# Design review: a helical minibinder for a bacterial poly(A) polymerase

The target was a poly(A) polymerase from unclassified bacteria, possibly a single domain of it: MYKVNIRTIKNTDKFIQMVKNSSGSVFLEMPDETLCDLKQNTAALQMLRMINPGELWLDLFLTDAQDSYNFMAYMVGAGA

The starting binder had 85 residues: SYMERLREASRELQEALFAILRGKASSSEELRAARAEAYERIMRRPGMPPEAKAAAYLFLKKIEQLRKQGISVEELRRRAEARAQ

The site combined a largely hydrophobic helical face (target A43, A44 and M47 to I51), neighbouring strands (including target L28, M30, C36 and L56 to L58) and the loops around them. Binder helix 3 supplied most of the contacts, with support from helices 1, 2 and 4.

All structures and outcomes here came from computation, not experiment. Below, target residues are labelled as such, and all others belong to the binder.

## 1. L21F, P50I and Q65K

In helix 3, Q65 hydrogen-bonded to the backbone of target E55. Neither P50, in the same helix, nor L21, in helix 1, had a steady contact. The candidate came out ahead of the start in the prediction and became the current lead.

K65 kept the hydrogen bond and added packing and a salt bridge with target E55, while I50 settled against target C36. Charge pairing and added hydrophobic contact may both have helped, but no edit was isolated.

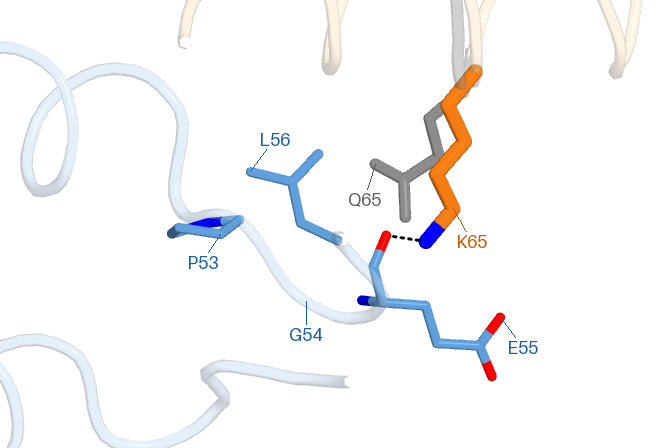
Q65K beside target P53, E55 and L56, with the old side chain gray, the new one orange and target residues blue. These views use one predicted model apiece and draw its polar contacts as dashes; a bond that most other predictions lack is treated as absent in the text.

## 2. A55S, K65Q and I71V

A55, in helix 3, rested on target A43, K65 paired with target E55, and the loop residue I71 had no steady contact. The prediction put this candidate behind the current lead.

S55 still touched target A43, but Q65 turned to target N52. Losing the contacts with target E55, or placing a hydroxyl against a nonpolar surface, could explain the decline.

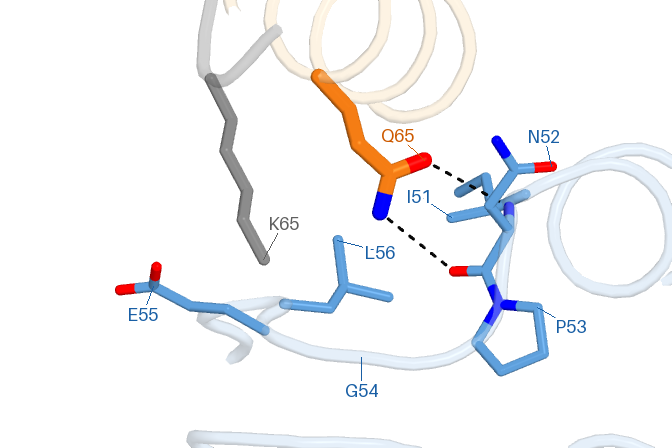
K65Q with target N52, P53 and E55.

## 3. L17I and F18L

Neither of these helix 1 residues made steady contact with the target. The candidate came out far ahead in the prediction and became the current lead, adding its edits to those of candidate 1.

The new side chains also stayed out of the interface. Y57 regained contact with target L28, while A54 lost target M30 and K61 lost some packing. These contacts did not explain so large a gain, though altered packing within the binder might.

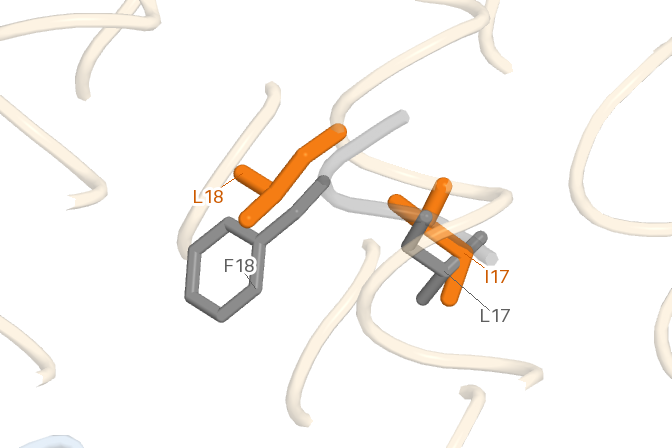
L17I and F18L, with no target residue close enough to be drawn.

## 4. R35F, E51D and A55N

E51, in helix 3, touched target N41 and made a backbone hydrogen bond to it. A55 met target A43, and R35, in helix 2, had no steady contact. This combination fell far behind in the prediction.

No reliable binding arrangement emerged, leaving no contacts to interpret. Asparagine may have been a poor fit for the nonpolar patch facing position 55.

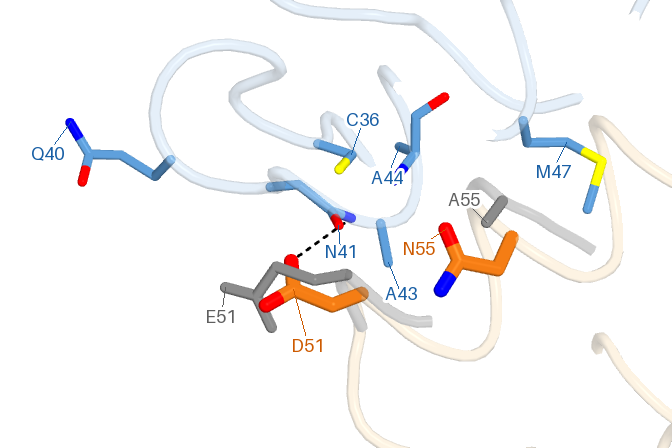
E51D and A55N near target N41, A43 and M47.

## 5. A54F and L58F

Both edits lay in helix 3, where A54 touched target C36 and binder L58 nestled among target L28, A44, L48 and L58. In the prediction, the pair trailed the current lead by a wide margin.

The binder could not be placed with confidence. Two aromatic rings a turn apart probably overfilled the centre of the interface.

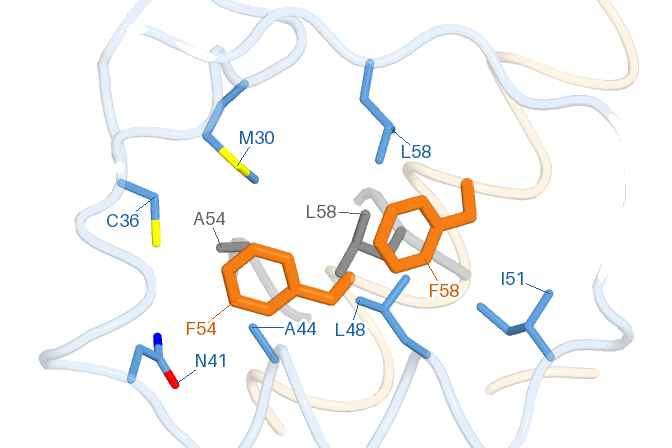
L58F and A54F with target M30, C36, A44, L48 and L58.

## 6. A55G and K62E

A55 sat on target A43. Further along helix 3, K62 lay against target I51 and hydrogen-bonded to the backbone of target N52 and P53. The candidate came out far behind in the prediction.

G55 only grazed the target helix, and E62 touched target I51 and P53 without the hydrogen bonds. Glycine may have cost packing and helix stability, while glutamate would be poorly matched to backbone carbonyls.

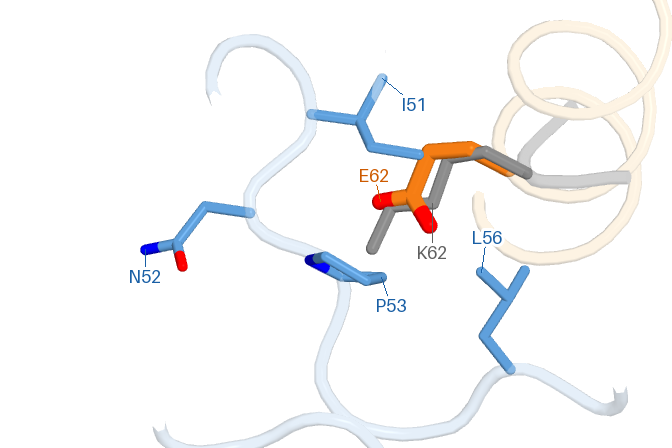
K62E beside target I51, N52 and P53.

## 7. L58S and K62L

Binder L58 filled the hydrophobic patch between the target's helix and strands, while K62 engaged target I51 to P53. The prediction left this pair far behind.

No dependable pose was found. The likelier cause was replacing a central leucine with small, polar serine, although K62L could have contributed.

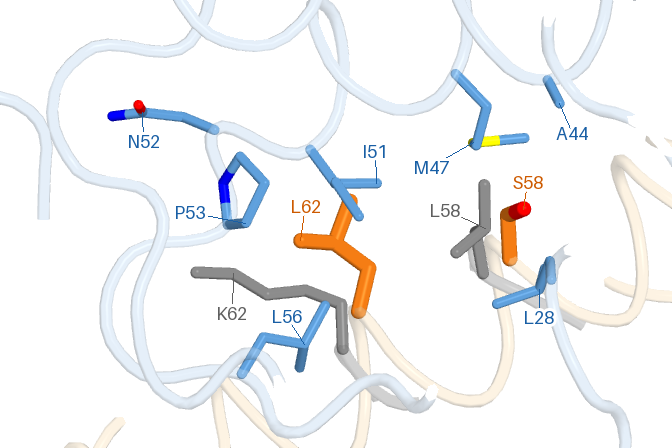
L58S and K62L laid onto the earlier design's pose, near target L28, A44, I51 and P53.

## 8. E51V and K65R

E51 had its backbone hydrogen bond to target N41, and K65 its salt bridge to target E55. Together, the edits came out behind in the prediction.

R65 kept the salt bridge, and V51 touched target L38, Q40, N41, A44 and L45. However, the binder shifted, separating I50 from target T34 and A54 from target C36. The new contacts apparently did not compensate for that movement.

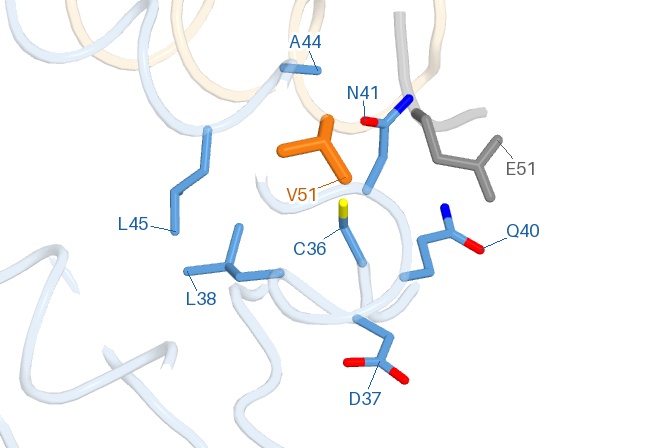
E51V among target L38, Q40, N41, A44 and L45.

## 9. A54L and R83I

A54 lay against target C36, and R83, in helix 4, hydrogen-bonded to the backbone of target M50. This candidate finished far behind in the prediction.

L54 reached target L28, M30 and A44, while I83 made no lasting contact. The binder moved, and Y39 lost target M30 and D32. Leucine may have wedged helix 3 out of position, and isoleucine's side chain could not replace arginine's hydrogen bond.

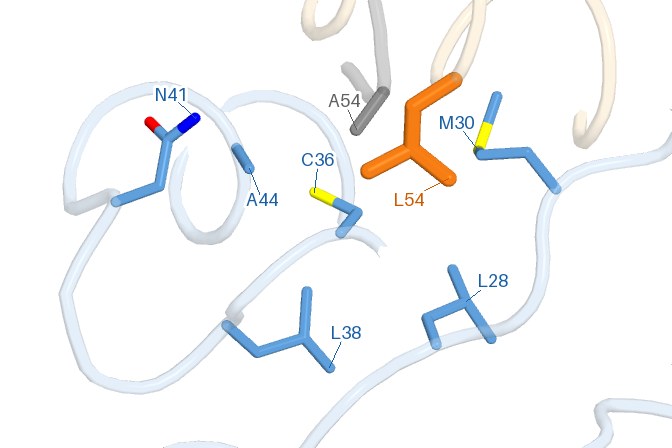
A54L with target L28, M30, C36 and A44.

## 10. E51D, A55V and F59W

Along helix 3, E51 met target N41, A55 met target A43, and F59 met target M47. The prediction placed the candidate far behind the current lead.

D51 preserved its predecessor's contacts, V55 added target A44 and M47, and W59 added target M50 and I51. K65 lost its salt bridge. The broader contact may have reflected crowding, but no clear cause stood out.

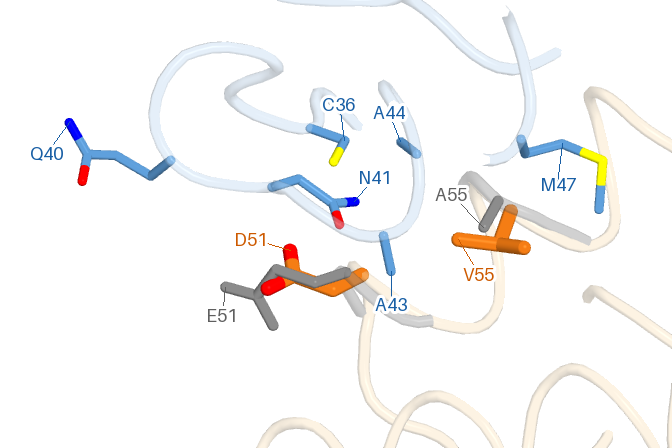
A55V and E51D near target N41, A43, A44 and M47.

## 11. I50S, A55F and K61I

I50 covered target T34 and C36, and A55 touched target A43. K61, also in helix 3, leaned on target L56 and hydrogen-bonded to the backbone of target W57. These edits came out far behind in the prediction.

The binder's placement was uncertain. Lost hydrophobic cover at 50, extra bulk at 55 and removal of the amine at 61 were all plausible causes.

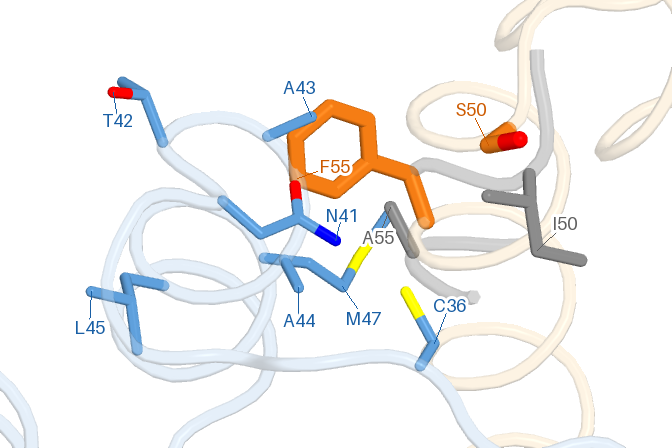
A55F and I50S laid onto the earlier design's pose, near target C36, A43 and M47.

## 12. E51R, A54E and K62W

E51 contacted target N41, A54 contacted target C36, and K62 spanned target I51 to P53. In the prediction, this set landed far behind.

R51 kept the backbone hydrogen bond, E54 also bonded to target N41, and W62 lay on target I51 and N52. Meanwhile, I50 lost target T34 and C36, and Y57 lost target L28. A longer, charged residue at 54 may have disrupted packing against the strands.

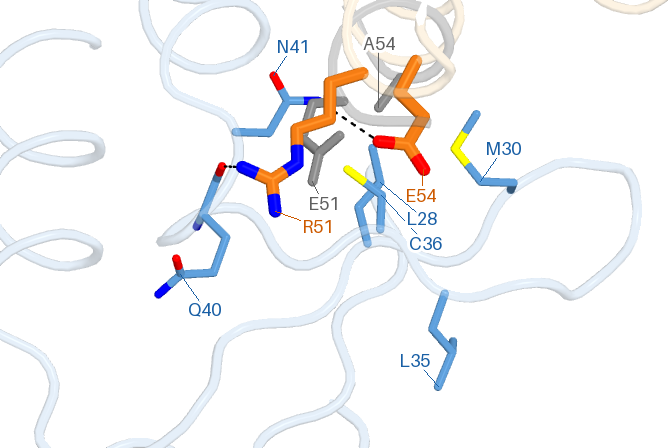
E51R and A54E with target M30, C36, Q40 and N41.

## 13. Y39W, A55F and K62F

Y39, in helix 2, covered target M30, P31 and D32 and hydrogen-bonded to the last. A55 touched target A43, and K62 engaged target I51 to P53. The candidate came out far behind in the prediction.

W39 and F62 still packed against the target, without the old hydrogen bonds. F55 spread onto target A44 and M47, while binder L58 lost target A44, suggesting that the ring at 55 disturbed the central fit.

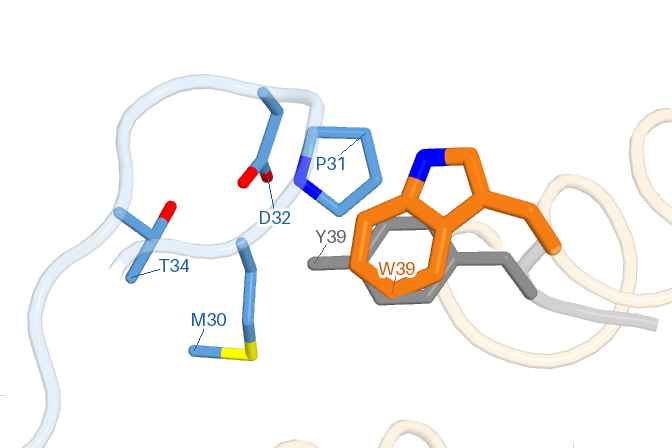
Y39W beside target M30, P31 and D32.

## 14. A55Y and K62T

These edits replaced the alanine on target A43 and the lysine at target I51 to P53. The prediction put the result a long way behind.

Y55 extended to target A44 and M47, and T62 kept only target I51. Binder L58 again lost target A44, consistent with crowding by an aromatic residue at 55.

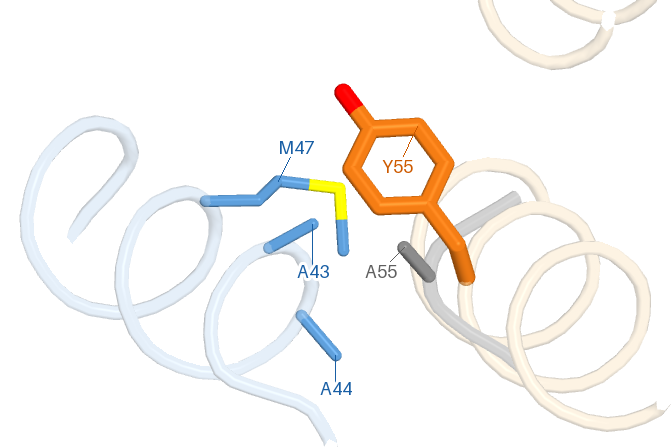
A55Y with target A43, A44 and M47.

## 15. A54I, Y57V and R83H

A54 touched target C36, and Y57, a turn further along helix 3, covered target L28, M30 and P31. R83 bonded to the backbone of target M50. This candidate lagged far behind in the prediction.

I54 and H83 gained neighbours, but V57 no longer reached target L28. The pose moved, breaking the backbone hydrogen bond between E51 and target N41. Adding bulk at 54 while removing it at 57 may have unseated the helix.

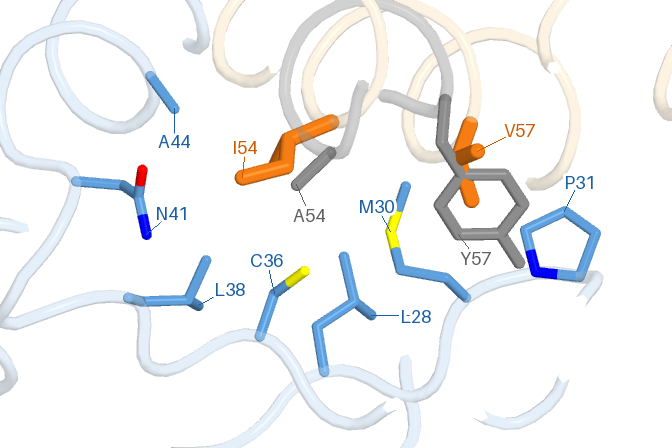
A54I and Y57V near target L28, M30, P31 and C36.

## 16. Y39F and K62F

Both old residues combined packing with hydrogen bonds, Y39 to target D32 and K62 to the backbone of target N52 and P53. The candidate came out about level in the prediction, and the current lead was retained.

F39 still covered target M30 to D32, and F62 lay on target I51 and P53. K65 traded its salt bridge for a hydrogen bond to the backbone of target P53. The lost polar contacts therefore seemed replaceable, which pointed to A55F or Y39W as the problem in candidate 13.

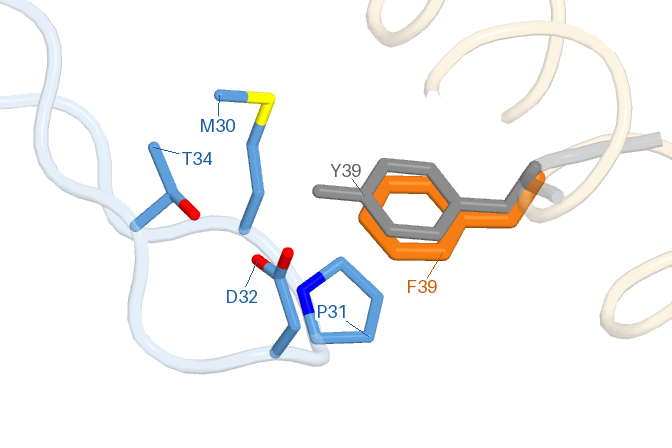
Y39F beside target M30, P31 and D32.

## 17. Y39I, I50V and A54V

Y39 lay across target M30 to D32, I50 touched target T34 and C36, and A54 shared target C36. The three edits came out far behind in the prediction.

In a shifted pose, I39 kept only target P31, V50 merely brushed target N41, and V54 met target L28, M30 and C36. Smaller residues at 39 and 50 probably gave up useful packing, while valine may have been too large at 54.

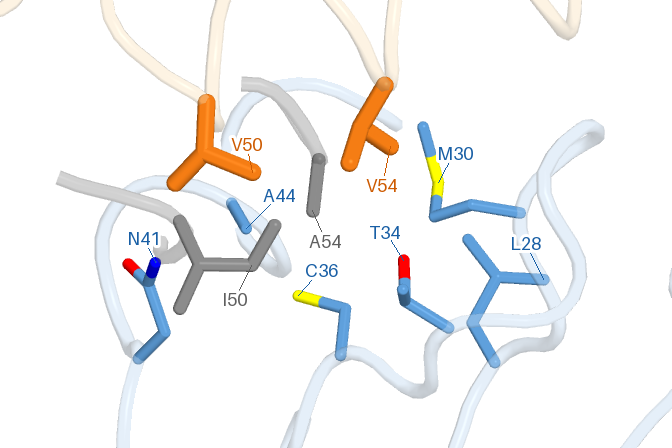
A54V and I50V with target L28, M30, C36 and N41.

## 18. I50V and F59K

I50 rested on target T34 and C36, and F59 on target M47. By a large margin, the prediction placed this pair behind.

V50 only skimmed the strands, K59 still touched target M47, and Y57 lost target L28. Valine was possibly too short, and lysine a poorer partner for methionine than an aromatic ring.

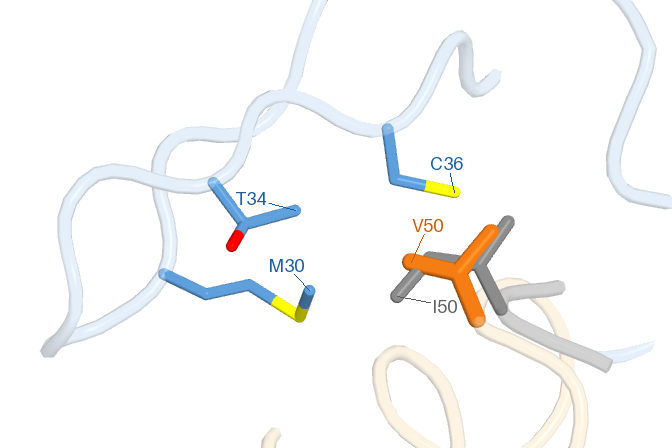
I50V near target M30, T34 and C36.

## 19. Y39W, A55K and R83I

Y39 covered target M30 to D32, A55 met target A43, and R83 bonded to the backbone of target M50. The candidate came out far behind in the prediction.

The binder adopted a different pose, with W39 on the same target residues but neither K55 nor I83 in steady contact. A long, charged side chain at 55 may have been incompatible with the earlier arrangement.

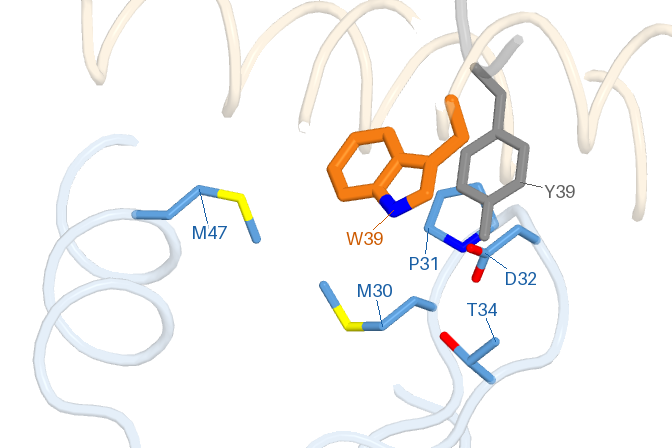
Y39W with target M30, P31, D32 and M47.

## The final design

Candidate 3 was the best overall, far ahead of the start in the prediction and with a confidently modelled interface. It carried L17I, F18L, L21F, P50I and Q65K: SYMERLREASRELQEAILAIFRGKASSSEELRAARAEAYERIMRRPGMPIEAKAAAYLFLKKIEKLRKQGISVEELRRRAEARAQ

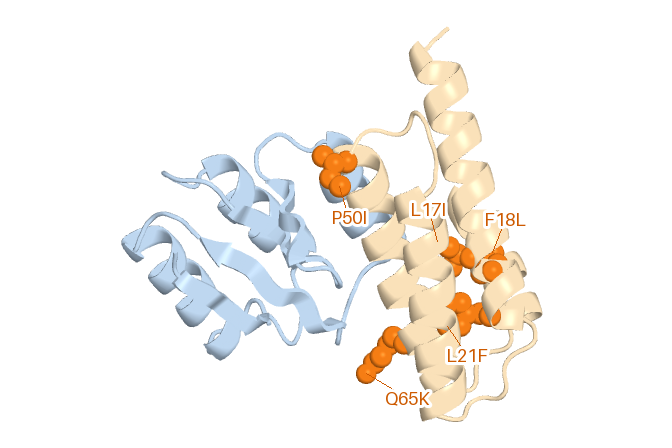
The final complex, with the target pale blue, the binder pale orange and side chains that differ from the start as orange spheres.

## What this target wants from a binder

The predictions favored a closely seated helix 3, with leucine at 58 in the central hydrophobic patch and alanines at 54 and 55 against target C36 and A43. Around these, they favored isoleucine at 50 on target T34 and C36, tyrosine at 57 over target L28, M30 and P31, and phenylalanine at 59 on target M47. Because edits always came in groups, these individual preferences are inferences.

At the rim, the favored design joined E51 to target N41, K61 to target W57, K65 to target E55 and R83 to target M50 through polar contacts, although the salt bridge appeared dispensable. Position 39 accepted tyrosine or phenylalanine, and position 62 lysine or phenylalanine. The largest predicted gain came from I17 and L18 together, so positions outside the interface also deserve attention.

The predictions disfavored every candidate that replaced either alanine, even when contacts increased. They also argued against serine or phenylalanine at 58, smaller residues at 50 or 57, and new charges on the hydrophobic face of helix 3.